User: The target is a T9SS type A sorting domain-containing protein from the Bacteroidota/Chlorobiota group.

Target sequence: MNNNKIKYDIPFSGNVVIKVVDIIGTPVRVILNEHGSAGNYEVSLDAEALPPGKYYYKVLYSSSNGNGSADLKHAEETIASGQVKIEI

Starting minibinder: SLPPAIYNLLIAFMNKKTGKPLFNRVVYDEGEEEFKLVKVEKPVKGIDPIDIAKKALSETREDGMLRYNIGDYEVAVIIQKQ

Predicted complex (target, then binder):
């Protein structure tokens, strides 16, 4: 029962945000929001913070905050996504 | 027998001079034996993302990240089997 692991690969140094939603798409948690270097990563979803059930996650990457003058919503890229299941 | 897989390849191009990555996405349907370019952030002159996806899948069919140097670009390919 290792359904609470989220694996992702950062291609180049940048910012990473991991969002979790429930099965109907309701946002339930942001479990990471920080800068990371290139590499391979794994994080665990804390099972005590969420009721048992099926959830989905997205790992969102951006290489920079623009200089504050650009709309950066289109600069984010989904670098991983999947399902996580919380049991017990 | 194992069903044919769908591979999602996120291809990130970093121009060493500008420092901003560009992303393209290729999907390979193993059952149809077909590559599809499903997203192009910006075209990179002289570099075909389908060719990169073919090279990457010839080297591995496992989830992970491969890196290449092509001209002025460092290229990272993230492979995710669906």
């Amino acid at each position: 029962m290792n359904n609470n692991k989220i694996k992702y690969d950062i291609p180049f140094s940048g910012n990473v945000v991991i969002k979790v939603v429930d099965i109907i798409g309701t946002p339930v948690r942001v479990i990471l929001n920080e800068h990371g270097s290139a590499g391979n990563y794994e994080v665990s979803l804390d099972a005590e913070a969420l009721p048992p059930g099926k959830y989905y996650y997205k790992v969102l990457y951006s290489s920079s905050n623009g200089n504050g003058s650009a709309d950066l919503k289109h600069a984010e890229e989904t670098i991983a996504s999947g399902q996580v299941k919380i049991e017990i | 027998s194992l069903p044919p897989a769908i591979y999602n390849l996120l291809i990130a191009f970093m121009n060493k001079k500008t420092g901003k990555p560009l992303f393209n996405r290729v999907v390979y349907d193993e059952g149809e034996e077909e590559f599809k370019l499903v997203k192009v952030e910006k075209p990179v002159k002289g570099i075909d993302p389908i060719d990169i996806a073919k090279k990457a899948l010839s080297e591995t069919r496992e989830d992970g990240m491969l890196r290449y140097n092509i001209g002025d670009y460092e290229v990272a390919v993230i492979i995710q089997k669906q």

Every structure and binding effect discussed here is computed, not measured.

Is the binder's Leu10Trp mutant worth synthesizing if I want tighter binding?

Expert: No, it is predicted to bind worse than the start, which remains the incumbent. On the binder's first strand, Leu10 rests against target Glu77 and Ile79. Tryptophan reaches target Thr78, Ile79 and Ala80 and hydrogen-bonds to the Thr78 backbone, while binder Gln80 gains a hydrogen bond to target Tyr57. But binder Arg25 loses its links to target Glu77 and Thr78, and binder Met65 leaves target Gly39. In this setting, the losses seem to outweigh the gains.

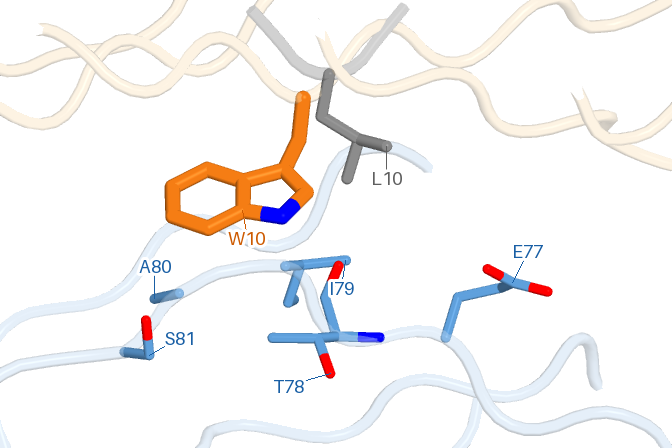
Leu10Trp beside target Glu77 to Ser81, with the old side chain gray, the new one orange and the target blue. These views use one predicted model apiece and draw its polar contacts as dashes; the text follows the consensus of the predictions, so the two can differ.

User: If Leu10Trp, Ala12Val, Phe23Tyr and Gln80Arg were made together, would binding suffer?

Expert: No, predicted binding improves, and this mutant becomes the incumbent. Trp10 lies against target Ile79 and Ala80, and Val12 keeps alanine's contacts with target Pro11 and Phe12. On strand two, Tyr23 retains target Tyr61 and Glu77 but trades Pro11 for Ile79. On strand five, Arg80 replaces a hydrogen bond to the target's Ser81 backbone with one to its Lys7 backbone, and forms a salt bridge with target Asp9.

Binder Ile78 also gains target Ile79, while binder Pro21 leaves target Phe12 and Arg25 again loses its links. The new charge pair may help, but no single mutation can take the credit.

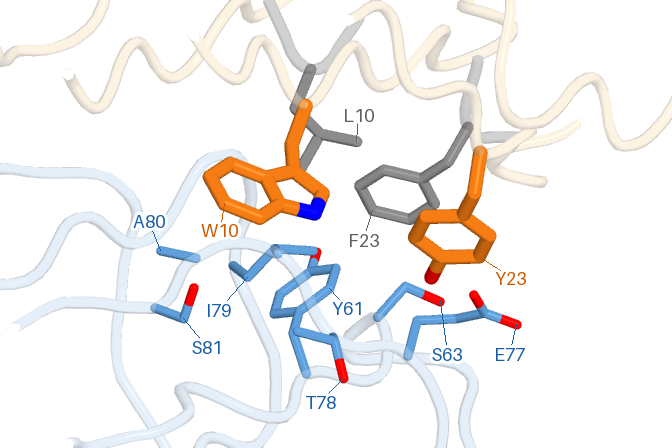
Phe23Tyr and Leu10Trp with target Tyr61, Ser63 and Glu77 to Ser81.

User: Is Trp10Ile an improvement or a regression over the incumbent?

Expert: A large predicted regression. Isoleucine keeps target Ile79 but loses Ala80. Binder Arg80 now touches that alanine, and Arg25 recovers its links to target Glu77 and Thr78, yet these do not compensate. Alongside the other new residues, the broad indole ring appears to be worth more than Arg25's polar contacts.

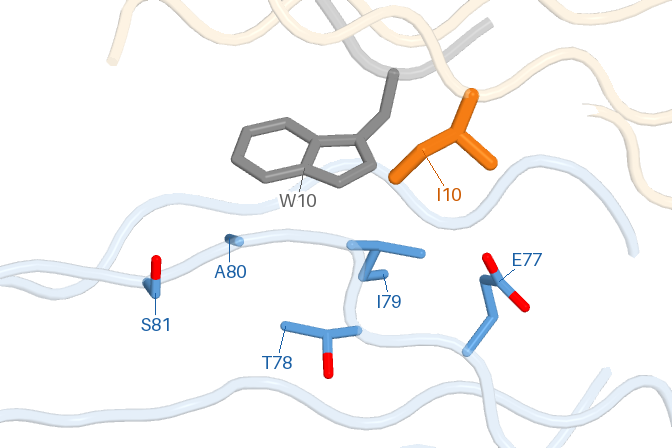
Trp10Ile beside target Glu77 to Ser81.

User: Where does a mutant with Tyr23Leu, Arg67Lys, Glu74Asp and Arg80Glu stand?

Expert: Far behind the incumbent in the predictions, with no reliable bound arrangement. In the incumbent, Tyr23 meets target Tyr61, Glu77 and Ile79, Arg67 hydrogen-bonds to the target's Pro11 backbone, and Glu74 touches target Phe12. Arg80Glu puts an acid where arginine pairs with target Asp9, so repulsion is plausible, though the four effects cannot be separated.

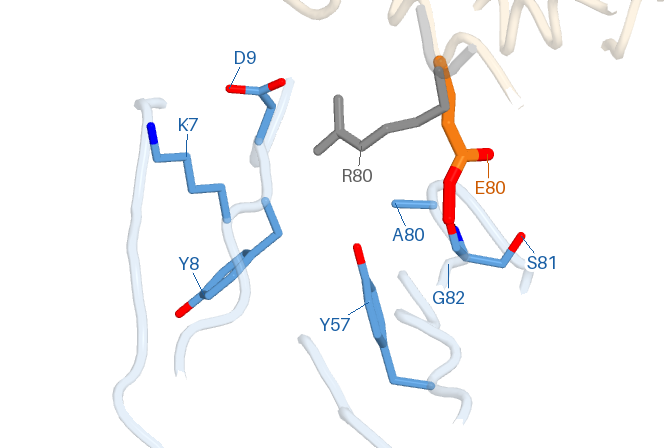
Arg80Glu with target Lys7, Asp9, Tyr57 and Ser81.

User: Assume Trp10Phe, Lys39Arg, Met65Asn and Arg80Leu are introduced. Is binding predicted to drop?

Expert: Yes, steeply, and no dependable complex emerges. Lys39Arg keeps the charge that pairs with target Glu77, but Arg80Leu removes the one facing target Asp9. Phenylalanine shrinks the ring at position 10, and asparagine puts a short polar group where Met65, on strand four, covers target Asp9, Ile10 and Pro11. Any of these could contribute.

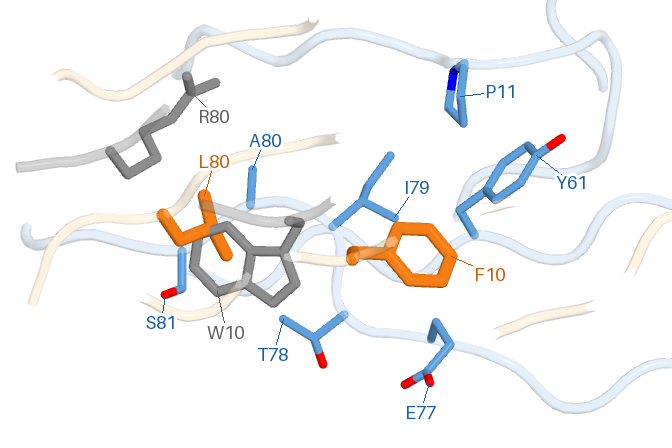
Arg80Leu and Trp10Phe with target Pro11, Tyr61 and Glu77 to Ser81.

User: Is Met14Lys worth making for tighter binding?

Expert: No, it is predicted to bind far worse, and its placement on the target is uncertain. Met14, on strand one, leans against target Phe12. Methionine's flexible, nonpolar side chain probably suits that ring better than one ending in a charge, though there are no new contacts to confirm this.

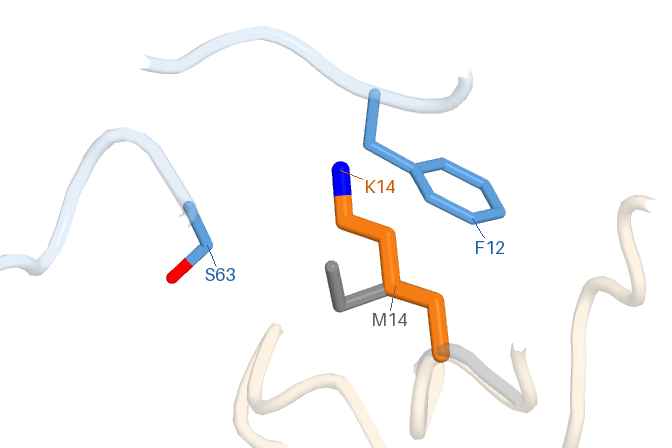
Met14Lys overlaid on the incumbent's pose, near target Phe12 and Ser63.

User: Would binding suffer with Met14Leu, Gly19Glu, Arg67Glu and Ile78Ser?

Expert: Yes, badly, according to a prediction that settles on no clear binding mode. Leucine keeps position 14 nonpolar, and Gly19 only grazes target Asn65 to begin with. Glutamate cannot donate Arg67's hydrogen bond to the target's Pro11 backbone, and serine offers little of the surface Ile78 presents to target Asp9 and Ile79. Those two are plausible causes, but neither is isolated.

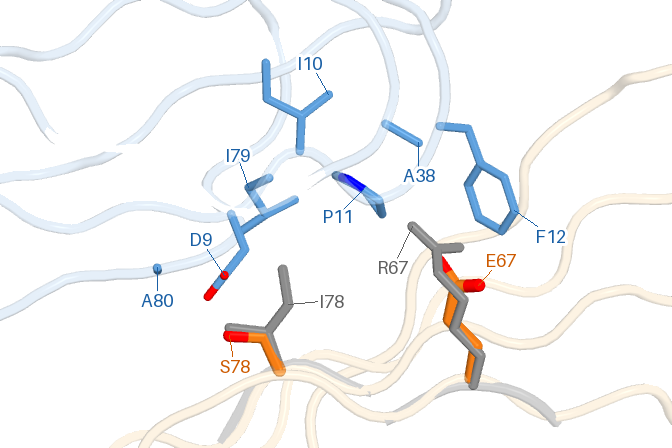
Arg67Glu and Ile78Ser overlaid on the incumbent's pose, near target Asp9 to Phe12 and Ile79.

User: Is combining Trp10Tyr, Met65Glu, Arg67Gln and Arg80Glu an improvement or a regression?

Expert: A severe predicted regression, without a trustworthy docked structure. The tryptophan ring gives way to a smaller one, and both arginines lose their positive charge. Positions 65 and 80, which both contact target Asp9 in the incumbent, become acidic and may repel it.

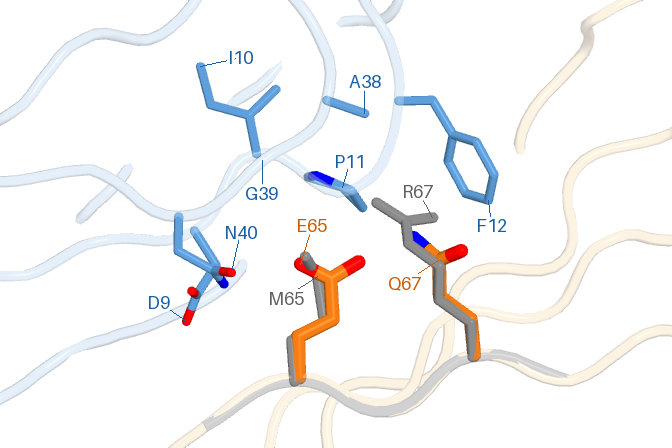
Met65Glu and Arg67Gln overlaid on the incumbent's pose, near target Asp9 to Phe12 and Ala38 to Asn40.

User: Where does Gly64Pro stand against the incumbent?

Expert: Behind it in predicted binding. Gly64, on strand four, just brushes target Asp9, and proline makes no lasting target contact. So small a loss explains little; proline's rigid backbone may fit poorly next to binder Met65.

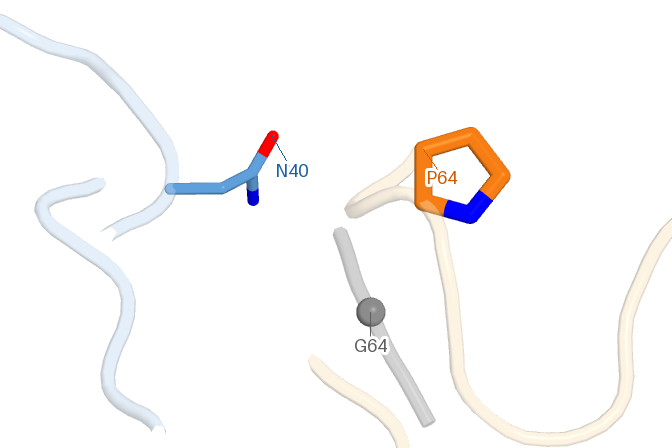
Gly64Pro near target Asn40, with the old binder overlaid on the new pose.

User: Suppose Arg67Lys is introduced alone. Is binding expected to drop?

Expert: No, it is predicted to stay about level, and the incumbent keeps its arginine. Lysine preserves the hydrogen bond to the target's Pro11 backbone and also rests against that proline. Either long, positively charged donor seems to serve.

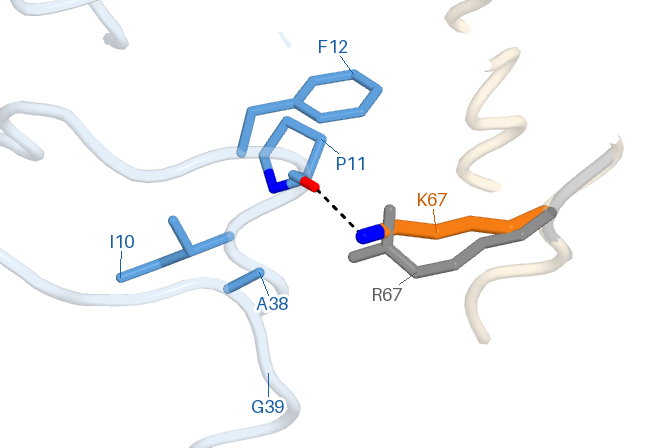
Arg67Lys with target Ile10, Pro11, Phe12, Ala38 and Gly39.

User: Is Glu74Asp worth synthesizing on its own?

Expert: Yes, likely so: predicted binding improves, and this becomes the incumbent. Both acids touch target Phe12 from strand five, so the contacts do not explain the gain. The shorter side chain may simply fit better beside the ring. This also points to Tyr23Leu or Arg80Glu as the likelier trouble in the earlier mutant that included Arg67Lys and Glu74Asp.

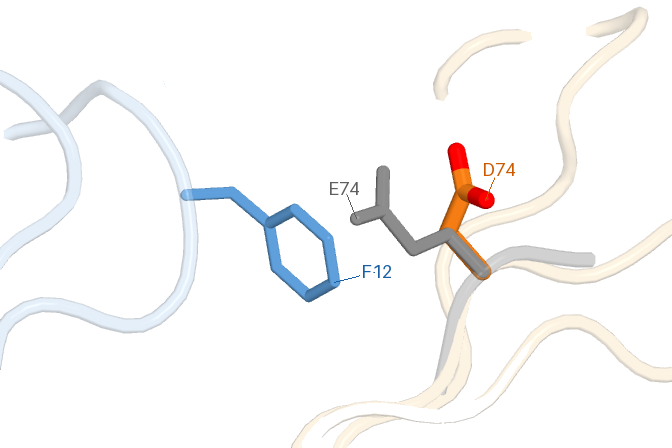
Glu74Asp beside target Phe12.

User: If Trp10Leu were made now, would binding suffer?

Expert: Yes, it is predicted to weaken. In this incumbent, Trp10 spans target Ile79, Ala80 and Ser81, whereas leucine meets only Glu77. Binder Arg25 regains its links to target Glu77 and Thr78, but binder Tyr23 loses target Ile79 and Arg80 loses its salt bridge to target Asp9. The tryptophan may help hold an arrangement in which those two contacts form.

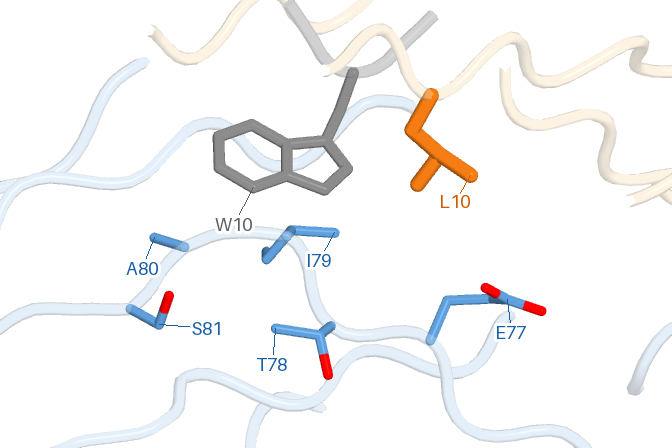
Trp10Leu beside target Glu77 to Ser81.

User: Are Trp10Leu, Met14Arg, Pro21Lys and Leu66Ile together an improvement or a regression?

Expert: A large regression in the model. Leu10 only skims target Glu77 to Ile79, and Arg25 again gains its links while Tyr23 loses target Ile79 and Arg80 its salt bridge. Arg14 still touches target Phe12. Lys21 keeps proline's contact with target Ser63, adding Phe12 and a hydrogen bond to the Ser64 backbone. Position 66 stays out of contact. The drop exceeds that of Trp10Leu alone, so the other mutations probably cost something despite the added contacts.

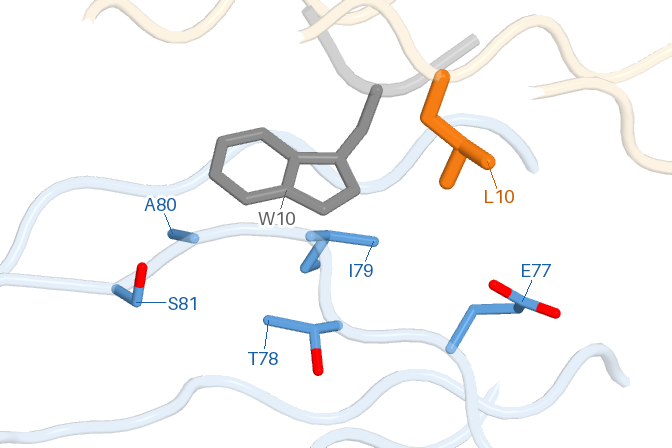
Trp10Leu in the combined mutant, beside target Glu77 to Ser81.

User: Where does a mutant with Gly19Ala, Gly64Ala, Asp74Phe and Arg80Asn stand?

Expert: It is predicted to fall far behind. Ala19 meets target Asn65, Ala64 still only brushes target Asp9, and Phe74 keeps the contact with target Phe12. Asn80 gives up target Lys7 and Asp9 for a hydrogen bond to the Ser81 backbone. Binder Trp10 shifts from target Ser81 toward Thr78, and Met65 gains target Gly39. The missing salt bridge is a reasonable suspect, but the blame may be shared.

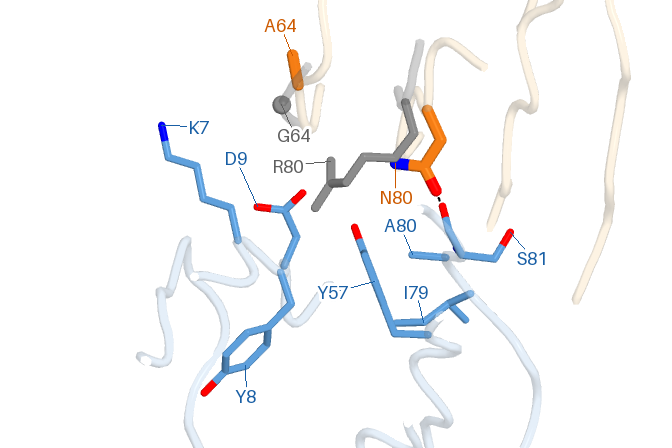
Arg80Asn and Gly64Ala with target Lys7, Asp9, Tyr57 and Ile79 to Ser81.

User: Assume Met14Gly, Pro21Gln, Ala56Val and Arg80Gln. Is binding predicted to drop?

Expert: Yes, sharply. Gly14 hardly reaches target Phe12, although Gln21 now touches that ring and hydrogen-bonds to target Tyr61 and Ser63. Position 56, in the helix, stays off the interface. Gln80 trades target Lys7 and Asp9 for the Ser81 backbone. Binder Trp10 loses target Ser81 while hydrogen-bonding to the Thr78 backbone, and Tyr23 loses target Ile79. The new hydrogen bonds apparently cannot offset the lost packing and charge pair.

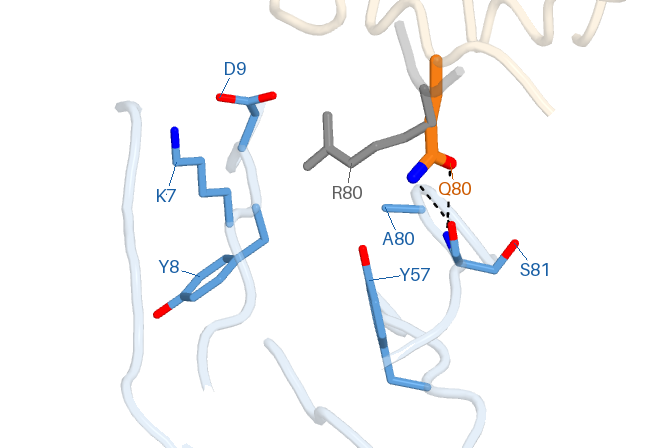
Arg80Gln with target Lys7, Asp9, Tyr57 and Ser81.

User: Is Arg80Ser worth making if the goal is tighter binding?

Expert: No, its predicted binding is weaker. Serine loses both the hydrogen bond to the target's Lys7 backbone and the salt bridge to Asp9, and only grazes Ser81. Binder Trp10 also slides from target Ser81 toward Thr78. This single mutation supports a real role for arginine, probably through its reach and charge.

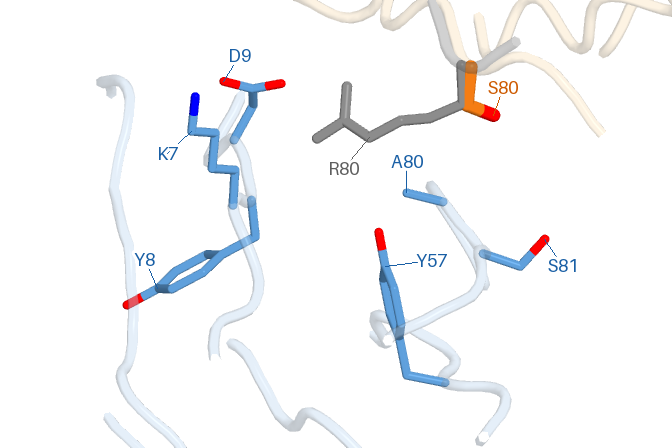
Arg80Ser with target Lys7, Asp9, Tyr57 and Ser81.

User: Would Gly19Thr, Arg67Ile, Ile78His and Arg80Lys together hurt binding?

Expert: Yes, the predicted loss is large, and no convincing complex forms. Lysine keeps the charge at position 80, but isoleucine's side chain cannot hydrogen-bond to the target's Pro11 backbone. Histidine puts a polar ring where Ile78 meets target Asp9 and Ile79, and threonine adds bulk where glycine skims target Ser63. Their separate effects are unknown.

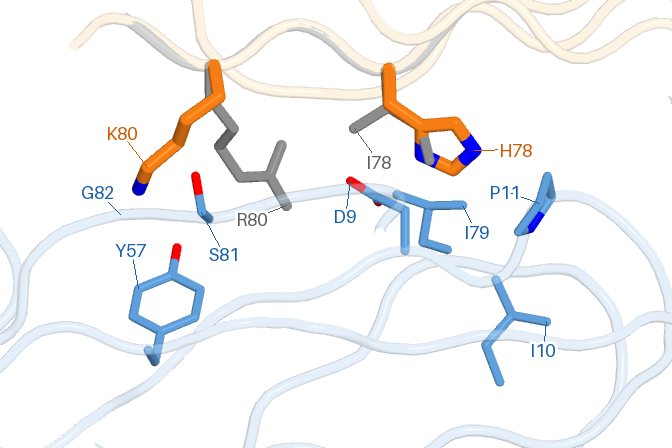
Arg80Lys and Ile78His overlaid on the incumbent's pose, near target Asp9 to Pro11, Tyr57, Ile79 and Ser81.

User: Is the mutant with Tyr23Phe, Lys39Gly, Asp74Pro and Ile78Val an improvement or a regression?

Expert: A major predicted regression, with its position on the target unresolved. Glycine removes Lys39's salt bridge from strand three to target Glu77, while positions 23 and 78, both against target Ile79, are trimmed. Glycine and proline can also destabilize strands, so the binder's sheet itself may suffer.

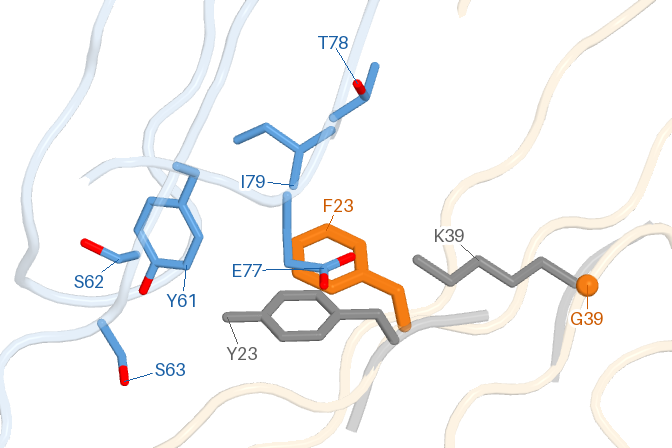
Tyr23Phe and Lys39Gly overlaid on the incumbent's pose, near target Tyr61 to Ser63 and Glu77 to Ile79.

User: Where does Tyr23Phe alone stand?

Expert: Behind the incumbent in predicted binding. Phenylalanine touches the same target residues, Tyr61, Glu77 and Ile79, so the contacts do not account for the difference. The hydroxyl may suit the partly polar surroundings, though no hydrogen bond to the target is evident.

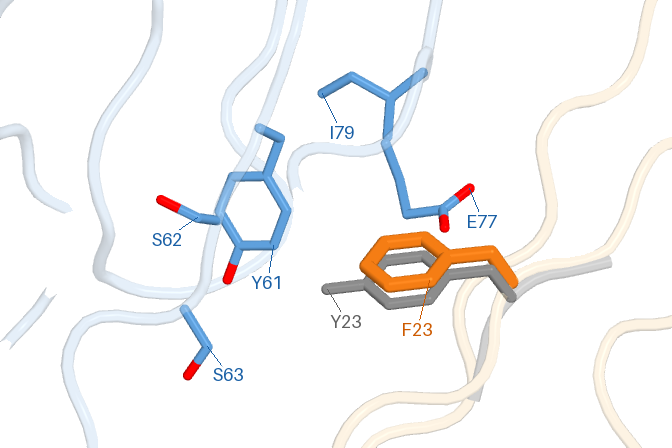
Tyr23Phe with target Tyr61, Ser63, Glu77 and Ile79.

User: Which design is best overall?

Expert: The one carrying Leu10Trp, Ala12Val, Phe23Tyr, Glu74Asp and Gln80Arg. It is predicted to bind far better than the start, with a confidently modelled interface.

Final sequence: SLPPAIYNLWIVFMNKKTGKPLYNRVVYDEGEEEFKLVKVEKPVKGIDPIDIAKKALSETREDGMLRYNIGDYDVAVIIRKQ

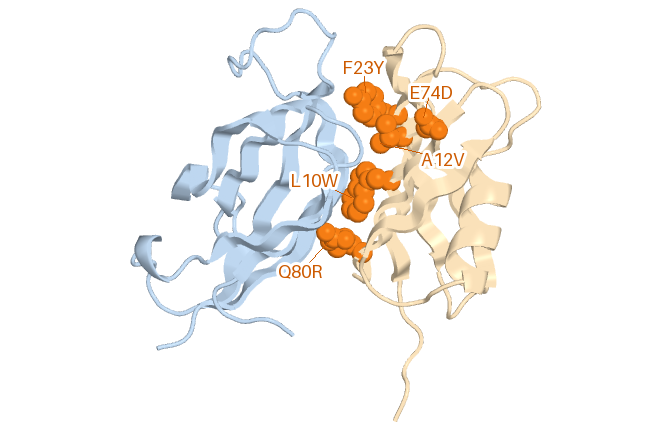
The final complex, with the target pale blue, the binder pale orange and side chains that differ from the start as orange spheres.

User: What does this target want from a binder?

Expert: The predictions favor a sheet that covers two largely nonpolar patches and pairs positive charges with the nearby acids. Around target Ile79, they favor a large aromatic, Trp10, together with Tyr23 and the nonpolar Ile78. Around target Pro11 and Phe12, the binder presents nonpolar Val12, Met14, Met65 and Ala76, with the short Asp74 preferred to glutamate and either arginine or lysine at 67 donating a backbone hydrogen bond. Binder Arg80 pairs with target Asp9, and binder Lys39 with target Glu77. Binder Glu41 also lies near Glu77, a like-charge pairing that remains untested.

Single mutations support the choices at 10, 14, 23, 67, 74 and 80; the others rest on contacts and combined mutants. The predictions disfavor shrinking Trp10 or Arg80 once both are present, removing Tyr23's hydroxyl, and placing lysine at 14 or proline at 64. Acids facing target Asp9 also look unfavorable, though they appear only in combinations. Above all, they favor keeping these contacts together, since extra hydrogen bonds elsewhere repeatedly fail to make up for losing them.